# Side-chain swaps in a minibinder for a bacterial acyl-CoA dehydrogenase/oxidase domain protein

The target was a bacterial acyl-CoA dehydrogenase/oxidase C-terminal domain-containing protein.

Target sequence: MEIAAVAKCAEMVGGMQAAFERTVAYAKERRQFGKPIGSFQAVQHHCANMVVDVDGARFLTYQAAWKIAKDLPAAVEASMAKAWTSEAARKVTTLAHQIHGAISFCEENDIHLYYRKAKAGETAFGDGSYHLERLADALGL

Starting binder: SLKKERKKMIKEQKEFAKSMYKFIKKFRKKYGYISKLMKKVLKLIDKLLSFDDSDDEEELDEFEEEYDIFEKGARSFMFEFLVFYLKNN

Structure prediction before any mutation:
């Protein structure tokens, strides 16, 4: 369970990073009102939020993976990683979809596939609620 | 050697503490989040990072004891972060 959950987290972090990078590239190239949409504060704010989401998921996933590699108890770290990563993947892919706008449904733009993958990853090996309950039990809350 | 393995583990533990410090800074800057537990963990990180490389077994023992205190506090803090993060969609 722990190894599989952390492996899924690593996959989801990779997916979030890819969706984020595609979104930044799109924001630099897509123009509205005579300038790149990445120059508007709303888009910059969304990208800044995505950075924190991805960084938190990566940080927690790395710690859980490191403990597993050292053969240390990792149940708490694995559940924290999966709970954060599941929420982060949903947020990142939702924001990516919003920035891409209507083009996100066109056949040449596959950003919506990242959202579908995030939903599948969210439910695999326990969702966020499942891991929050496990964390409460493990921490005596 | 055993001492060499201990020093390698300590190096990795210091890198984790550095990573946590960097993440706390980003999170605090973004959300304006400050708590007593966050301040405690930051002080523990500062102490861990103040240890020099050493061949002295007593200093290695001292680092390992301080890291255990840090890890317990850090675990509680990461859970506090998680709860905050999930509530602030």
């Amino acid at each position: 369970m722990e190894i599989a959950a952390v492996a899924k987290c690593a996959e989801m972090v990779g997916g979030m990073q890819a969706a984020f990078e595609r979104t930044v590239a799109y924001a630099k190239e897509r123009r509205q009102f005579g300038k790149p949409i990445g120059s508007f504060q709303a888009v910059q704010h969304h990208c800044a939020n995505m950075v924190v989401d991805v960084d938190g998921a990566r940080f927690l996933t790395y710690q859980a993976a490191w403990k597993i590699a050292k053969d240390l108890p990792a149940a708490v770290e694995a559940s924290m990683a999966k709970a954060w990563t599941s929420e982060a993947a949903r947020k990142v892919t939702t924001l990516a979809h919003q920035i891409h706008g209507a083009i996100s449904f066109c056949e040449e733009n596959d950003i919506h596939l990242y959202y579908r993958k995030a939903k599948a990853g969210e439910t695999a090996f326990g969702d966020g609620s499942y891991h929050l309950e496990r964390l409460a039990d493990a921490l005596g809350l | 050697s055993l001492k060499k393995e201990r020093k390698k583990m300590i190096k990795e533990q210091k890198e984790f503490a550095k990573s946590m410090y960097k993440f706390i800074k980003k999170f605090r800057k973004k959300y304006g989040y400050i708590s007593k537990l966050m301040k405690k963990v930051l002080k523990l990180i500062d102490k861990l990072l103040s240890f020099d490389d050493s061949d002295d077994e007593e200093e290695l023992d001292e680092f390992e004891e301080e890291y255990d205190i840090f890890e317990k506090g850090a675990r509680s803090f990461m859970f506090e972060f998680l709860v905050f993060y999930l509530k602030n969609n």

All structures and binding effects came from a computer model, and none was measured.

## K3R + F23I + F79E

In the binder, Phe23 lay against target Asp55, Gly56, Phe59 and Trp84, Phe79 against Leu135, Leu139 and Leu141, and Lys3 had no lasting partner. The calculation strongly disfavored this candidate and could not place it reliably. Shrinking one ring and putting a charge among leucines were both plausible causes.

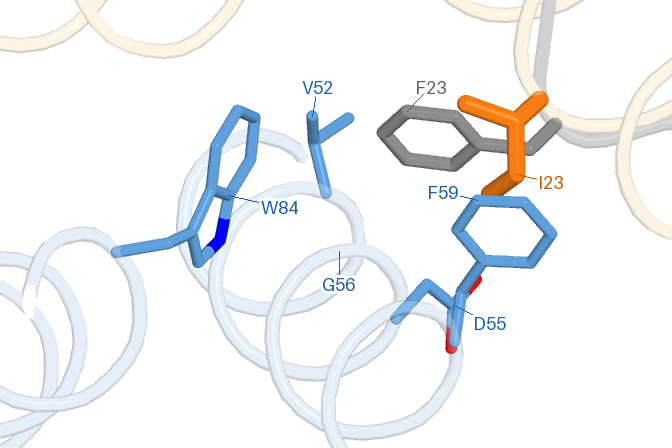
F23I overlaid on the earlier pose near Phe59 and Trp84, with the old side chain gray, the new one orange and target residues blue. These views use one predicted model apiece and draw its polar contacts as dashes; the description keeps to bonds found in a majority of the models.

## R75Q + L82M

Binder Arg75 touched target Val76 and paired with Glu77, while Leu82 nestled against Met80, Ala83, Trp84 and Leu132. The predicted effect was sharply negative. No dependable pose emerged, so the lost charge and altered packing remained equal suspects.

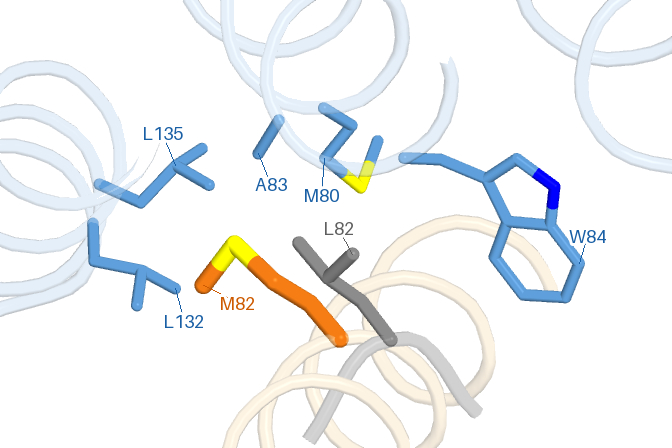
L82M overlaid on the earlier pose near Met80, Trp84 and Leu132.

## L82M + L86G

The same Leu82 swap came with a change at binder Leu86, which touched target Glu87 and Leu132. This candidate ranked far lower, its position uncertain. Glycine can loosen a helix, although the recurring methionine might also have been responsible.

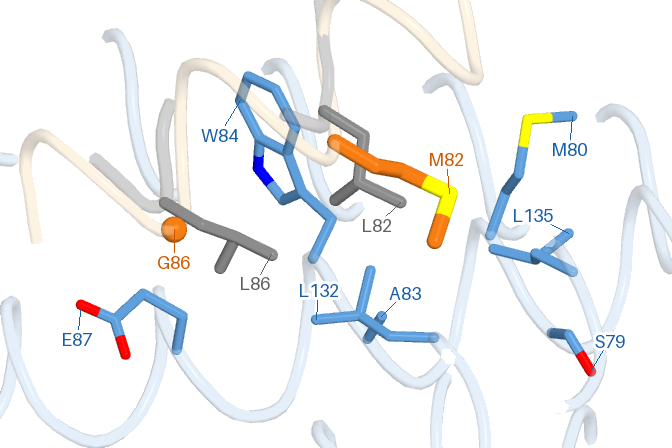
L82M + L86G overlaid on the earlier pose near Trp84, Glu87 and Leu132.

## E12D + F27Y

Binder Glu12 hydrogen-bonded to target Trp66 and formed a salt bridge with Lys70; Phe27 touched Trp84. The modelled interface deteriorated severely, leaving no trustworthy arrangement. Perhaps the shorter aspartate could not reach its partners.

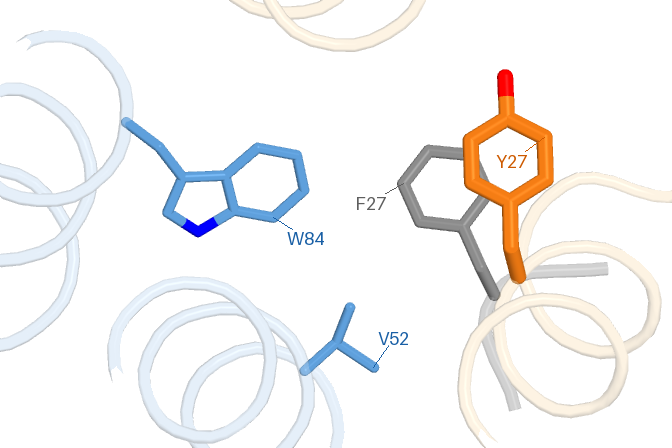
F27Y overlaid on the earlier pose near Val52 and Trp84.

## F81A

Binder Phe81 only grazed target Trp84. Alanine was far superior by the score, and the candidate became the baseline. Ala81 also only grazed Trp84, while binder Lys26 gained packing against Asp55. These contacts hardly explained the gain; removing a bulky ring may have let the helices settle.

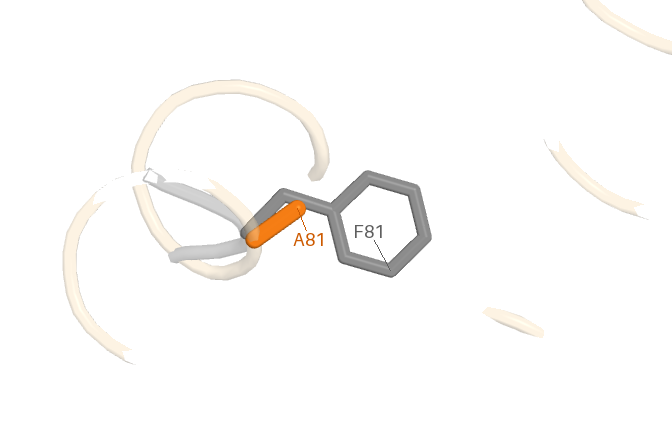
F81A, with no target residue close enough to draw.

## N89E

The binder's terminal Asn89 brushed target Lys91. The candidate ranked about level, so the baseline stayed. Glutamate formed a salt bridge with target Arg90 but approached Glu87, and attraction and repulsion may have cancelled.

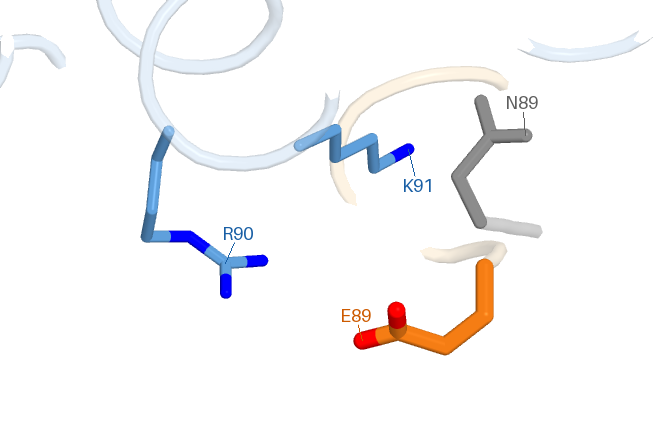
N89E beside target Arg90 and Lys91.

## S76L

Binder Ser76 had no regular contact with the target. The calculation disfavored leucine, which made none either. Binder Lys26 lost its packing against Asp55, but the cause of the decline remained unclear.

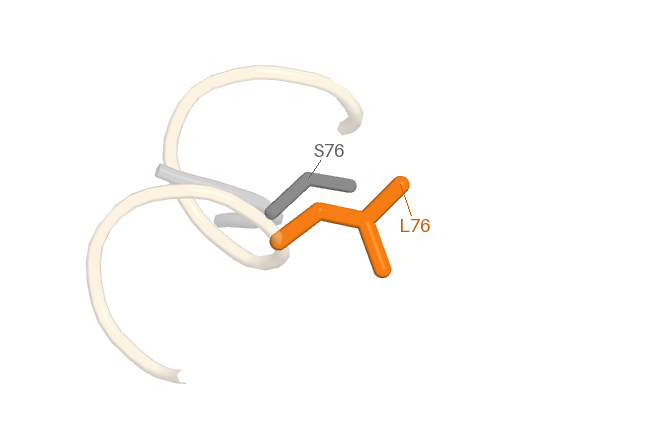
S76L, with no target residue close enough to draw.

## F16V + F79Y + L86A

Binder Phe16 rested on target Phe59 and Gln63, Phe79 on the leucine patch, and Leu86 on Glu87 and Leu132. The candidate was inferior by the score. Tyr79 kept the patch and added Ala136, but Val16 traded Phe59 for Trp66, and Ala86 lost Leu132. The smaller side chains probably covered too little nonpolar surface.

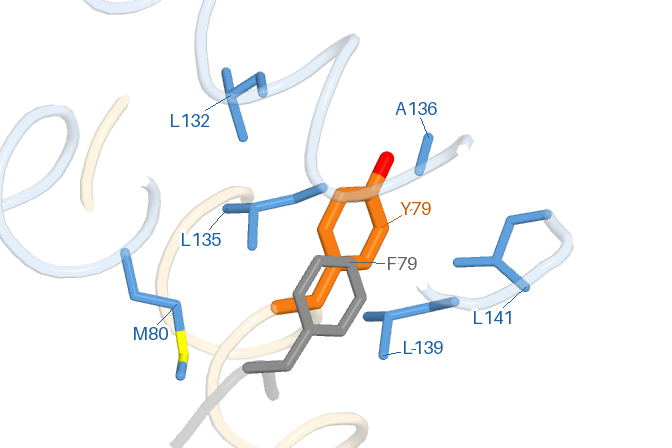
F79Y near target Leu135, Ala136, Leu139 and Leu141.

## Y31R + Y85N

Binder Tyr31 skimmed target Val52, whereas Tyr85 hydrogen-bonded to Asp53 and lay against Trp84, Glu87 and Ala88. The predicted effect was neutral, and neither swap was kept. Asn85 retained only Trp84, while Arg31 hydrogen-bonded to Asn49 and paired with Asp53, possibly compensating.

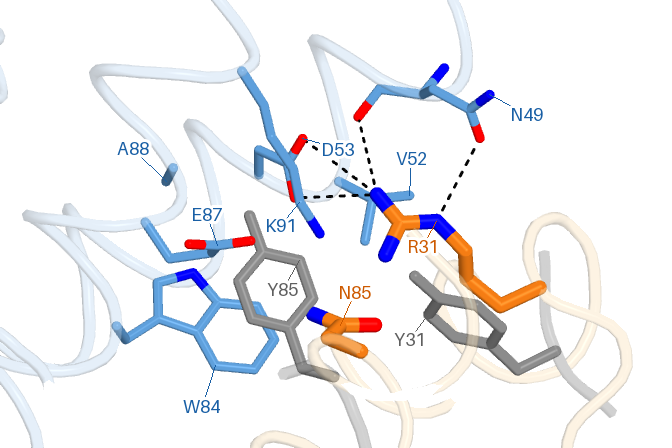
Y31R + Y85N near target Asn49, Asp53 and Trp84.

## F27Y + Y31R + E66A

Binder Phe27 touched target Trp84, Tyr31 skimmed Val52, and binder Glu66 had no stable partner. The modelled interface improved, and all three swaps entered the baseline.

Tyr27 only brushed Val52, and neither Arg31 nor Ala66 held the target. Elsewhere, binder Gln13 and Phe16 gained target Trp66, and Phe16 also reached Tyr62, suggesting an indirect benefit from reseating the first helix. Tyr27's presence here also cast suspicion on E12D for the earlier decline, though the background differed.

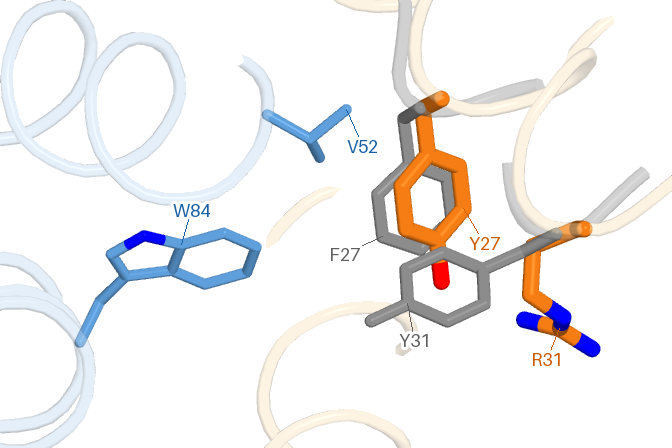
F27Y + Y31R near target Val52 and Trp84.

## Y85N

Binder Tyr85 hydrogen-bonded to target Asp53 and spread across Trp84, Glu87, Ala88 and Lys91. With asparagine there, the ranking hardly moved, and the baseline stood. Asn85 made only glancing contacts, so tyrosine's extensive network seemed dispensable even without a compensating swap.

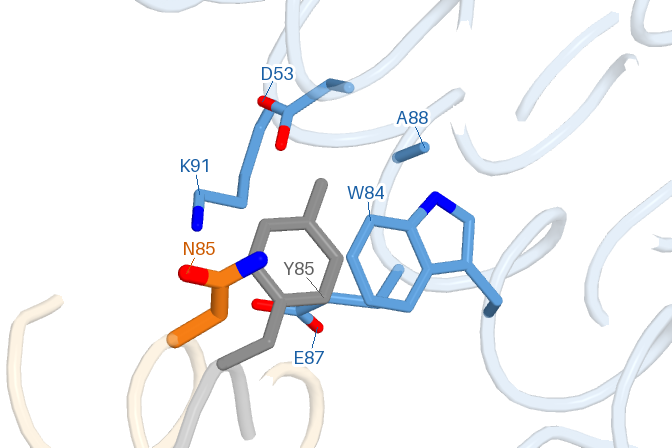
Y85N near target Asp53, Trp84 and Lys91.

## F79Y + L86P

Binder Phe79 now touched target Met80, Leu139 and Leu141, and Leu86 touched Glu87 and Leu132. The calculation showed no real preference, and the baseline was retained. Tyr79 lay against Leu135 and Leu141, while Pro86 scarcely reached Glu87. Proline disrupts helices, but perhaps mattered little so near the chain's end.

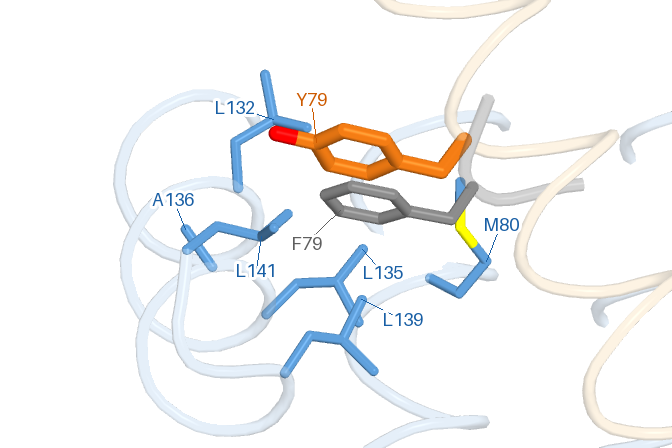
F79Y near target Met80, Leu135 and Leu141.

## K30E + L82Y

Binder Lys30 touched target Val52 and paired with Asp53; Leu82 sat against Met80, Ala83 and Trp84. This candidate ranked higher and became the baseline. Glu30 hydrogen-bonded to His45 and lay against Ala48 and Val52, while Tyr82 spanned Ala83, Trp84 and Leu132. The new hydrogen bond, the broader ring or both could have helped.

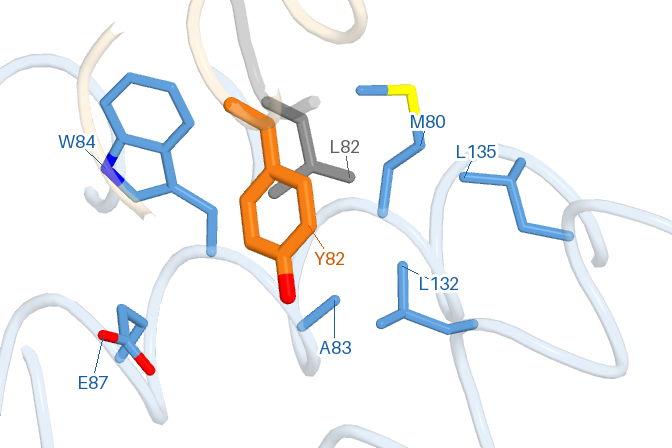
L82Y near target Ala83, Trp84 and Leu132.

## Q13L + Y82I + Y85V

Binder Gln13 touched target Trp66, Tyr82 touched Ala83, Trp84 and Leu132, and Tyr85 touched Val52. The predicted effect was strongly negative. Leu13 and Ile82 kept the same partners, and Val85 shifted to Glu87, so the contacts explained little. Isoleucine and valine branch near the backbone and may have strained the helix.

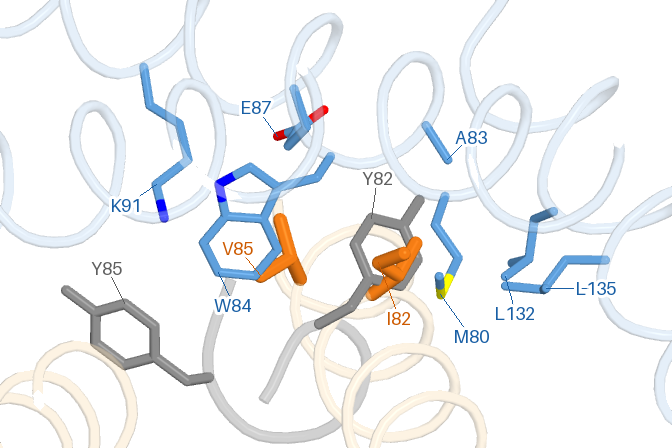
Y82I + Y85V near target Trp84, Glu87 and Leu132.

## E12F + F16K + R75Y

Binder Glu12 engaged target Trp66 and Lys70, Phe16 covered Phe59, Tyr62, Gln63 and Trp66, and Arg75 paired with Glu77. The modelled interface deteriorated greatly. Phe12 still touched Trp66, Lys16 kept only Gln63, and Tyr75 spread over Leu60, Gln63, Glu77 and Met80. That added packing apparently could not replace the lost salt bridges and aromatic contacts.

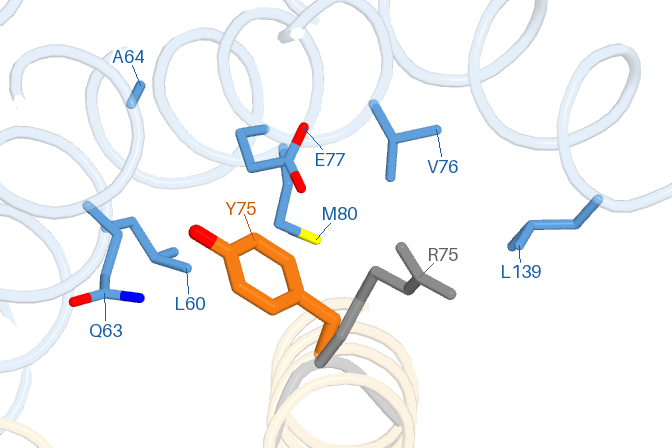
R75Y near target Leu60, Gln63, Glu77 and Met80.

## M20K + Y27V + Y82W

Binder Met20 leaned on target Phe59, Tyr27 on Val52, and Tyr82 on Ala83, Trp84 and Leu132. The candidate was far inferior by the score and could not be positioned convincingly. A charge beside Phe59 or an oversized tryptophan might have disrupted the fit.

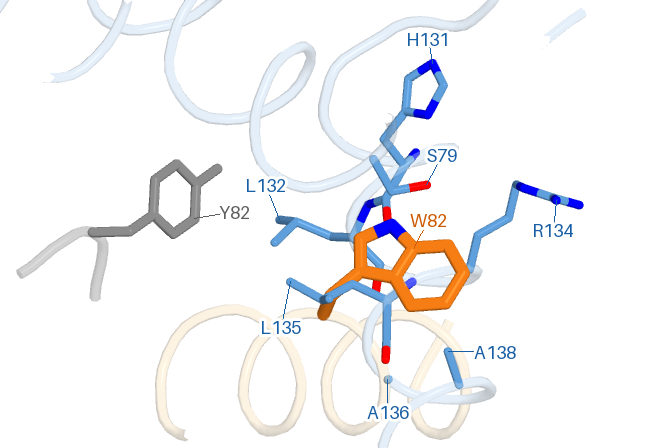
Y82W overlaid on the earlier pose near Leu132 and Leu135.

## The resulting binder

The best design carried F27Y + K30E + Y31R + E66A + F81A + L82Y. It ranked far above the start, with a confidently predicted interface.

Final sequence: SLKKERKKMIKEQKEFAKSMYKFIKKYRKERGYISKLMKKVLKLIDKLLSFDDSDDEEELDEFEEAYDIFEKGARSFMFEAYVFYLKNN

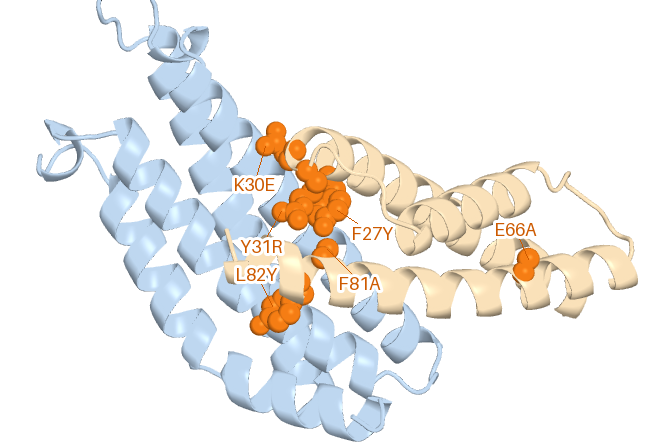
The final complex, with the target pale blue, the binder pale orange and changed side chains as orange spheres.

## What this target asked of a binder

The predictions favored nonpolar coverage from two helices. On the binder's first helix, Phe16, Met20 and Phe23 covered the surface around target Phe59, Trp66 and Trp84. On its third, Met78, an aromatic residue at 79 and Tyr82 covered Leu60, Met80, Trp84, Leu132 and Leu135. Alanine in place of phenylalanine at binder position 81 gave the only gain traceable to one swap.

Around this core, the favored design paired binder Glu12 with target Lys70, Lys26 with Asp55, Glu30 with His45, Glu71 with Lys67 and Arg75 with Glu77. Binder positions 85 and 89 appeared tolerant of polar replacements.

The calculations argued against leucine at binder position 76. Less certainly, because the swaps came in groups, they discouraged charges at 16, 20 or 79, smaller side chains at 16 or 23, replacing Glu12 or Arg75, and methionine, isoleucine or tryptophan at 82.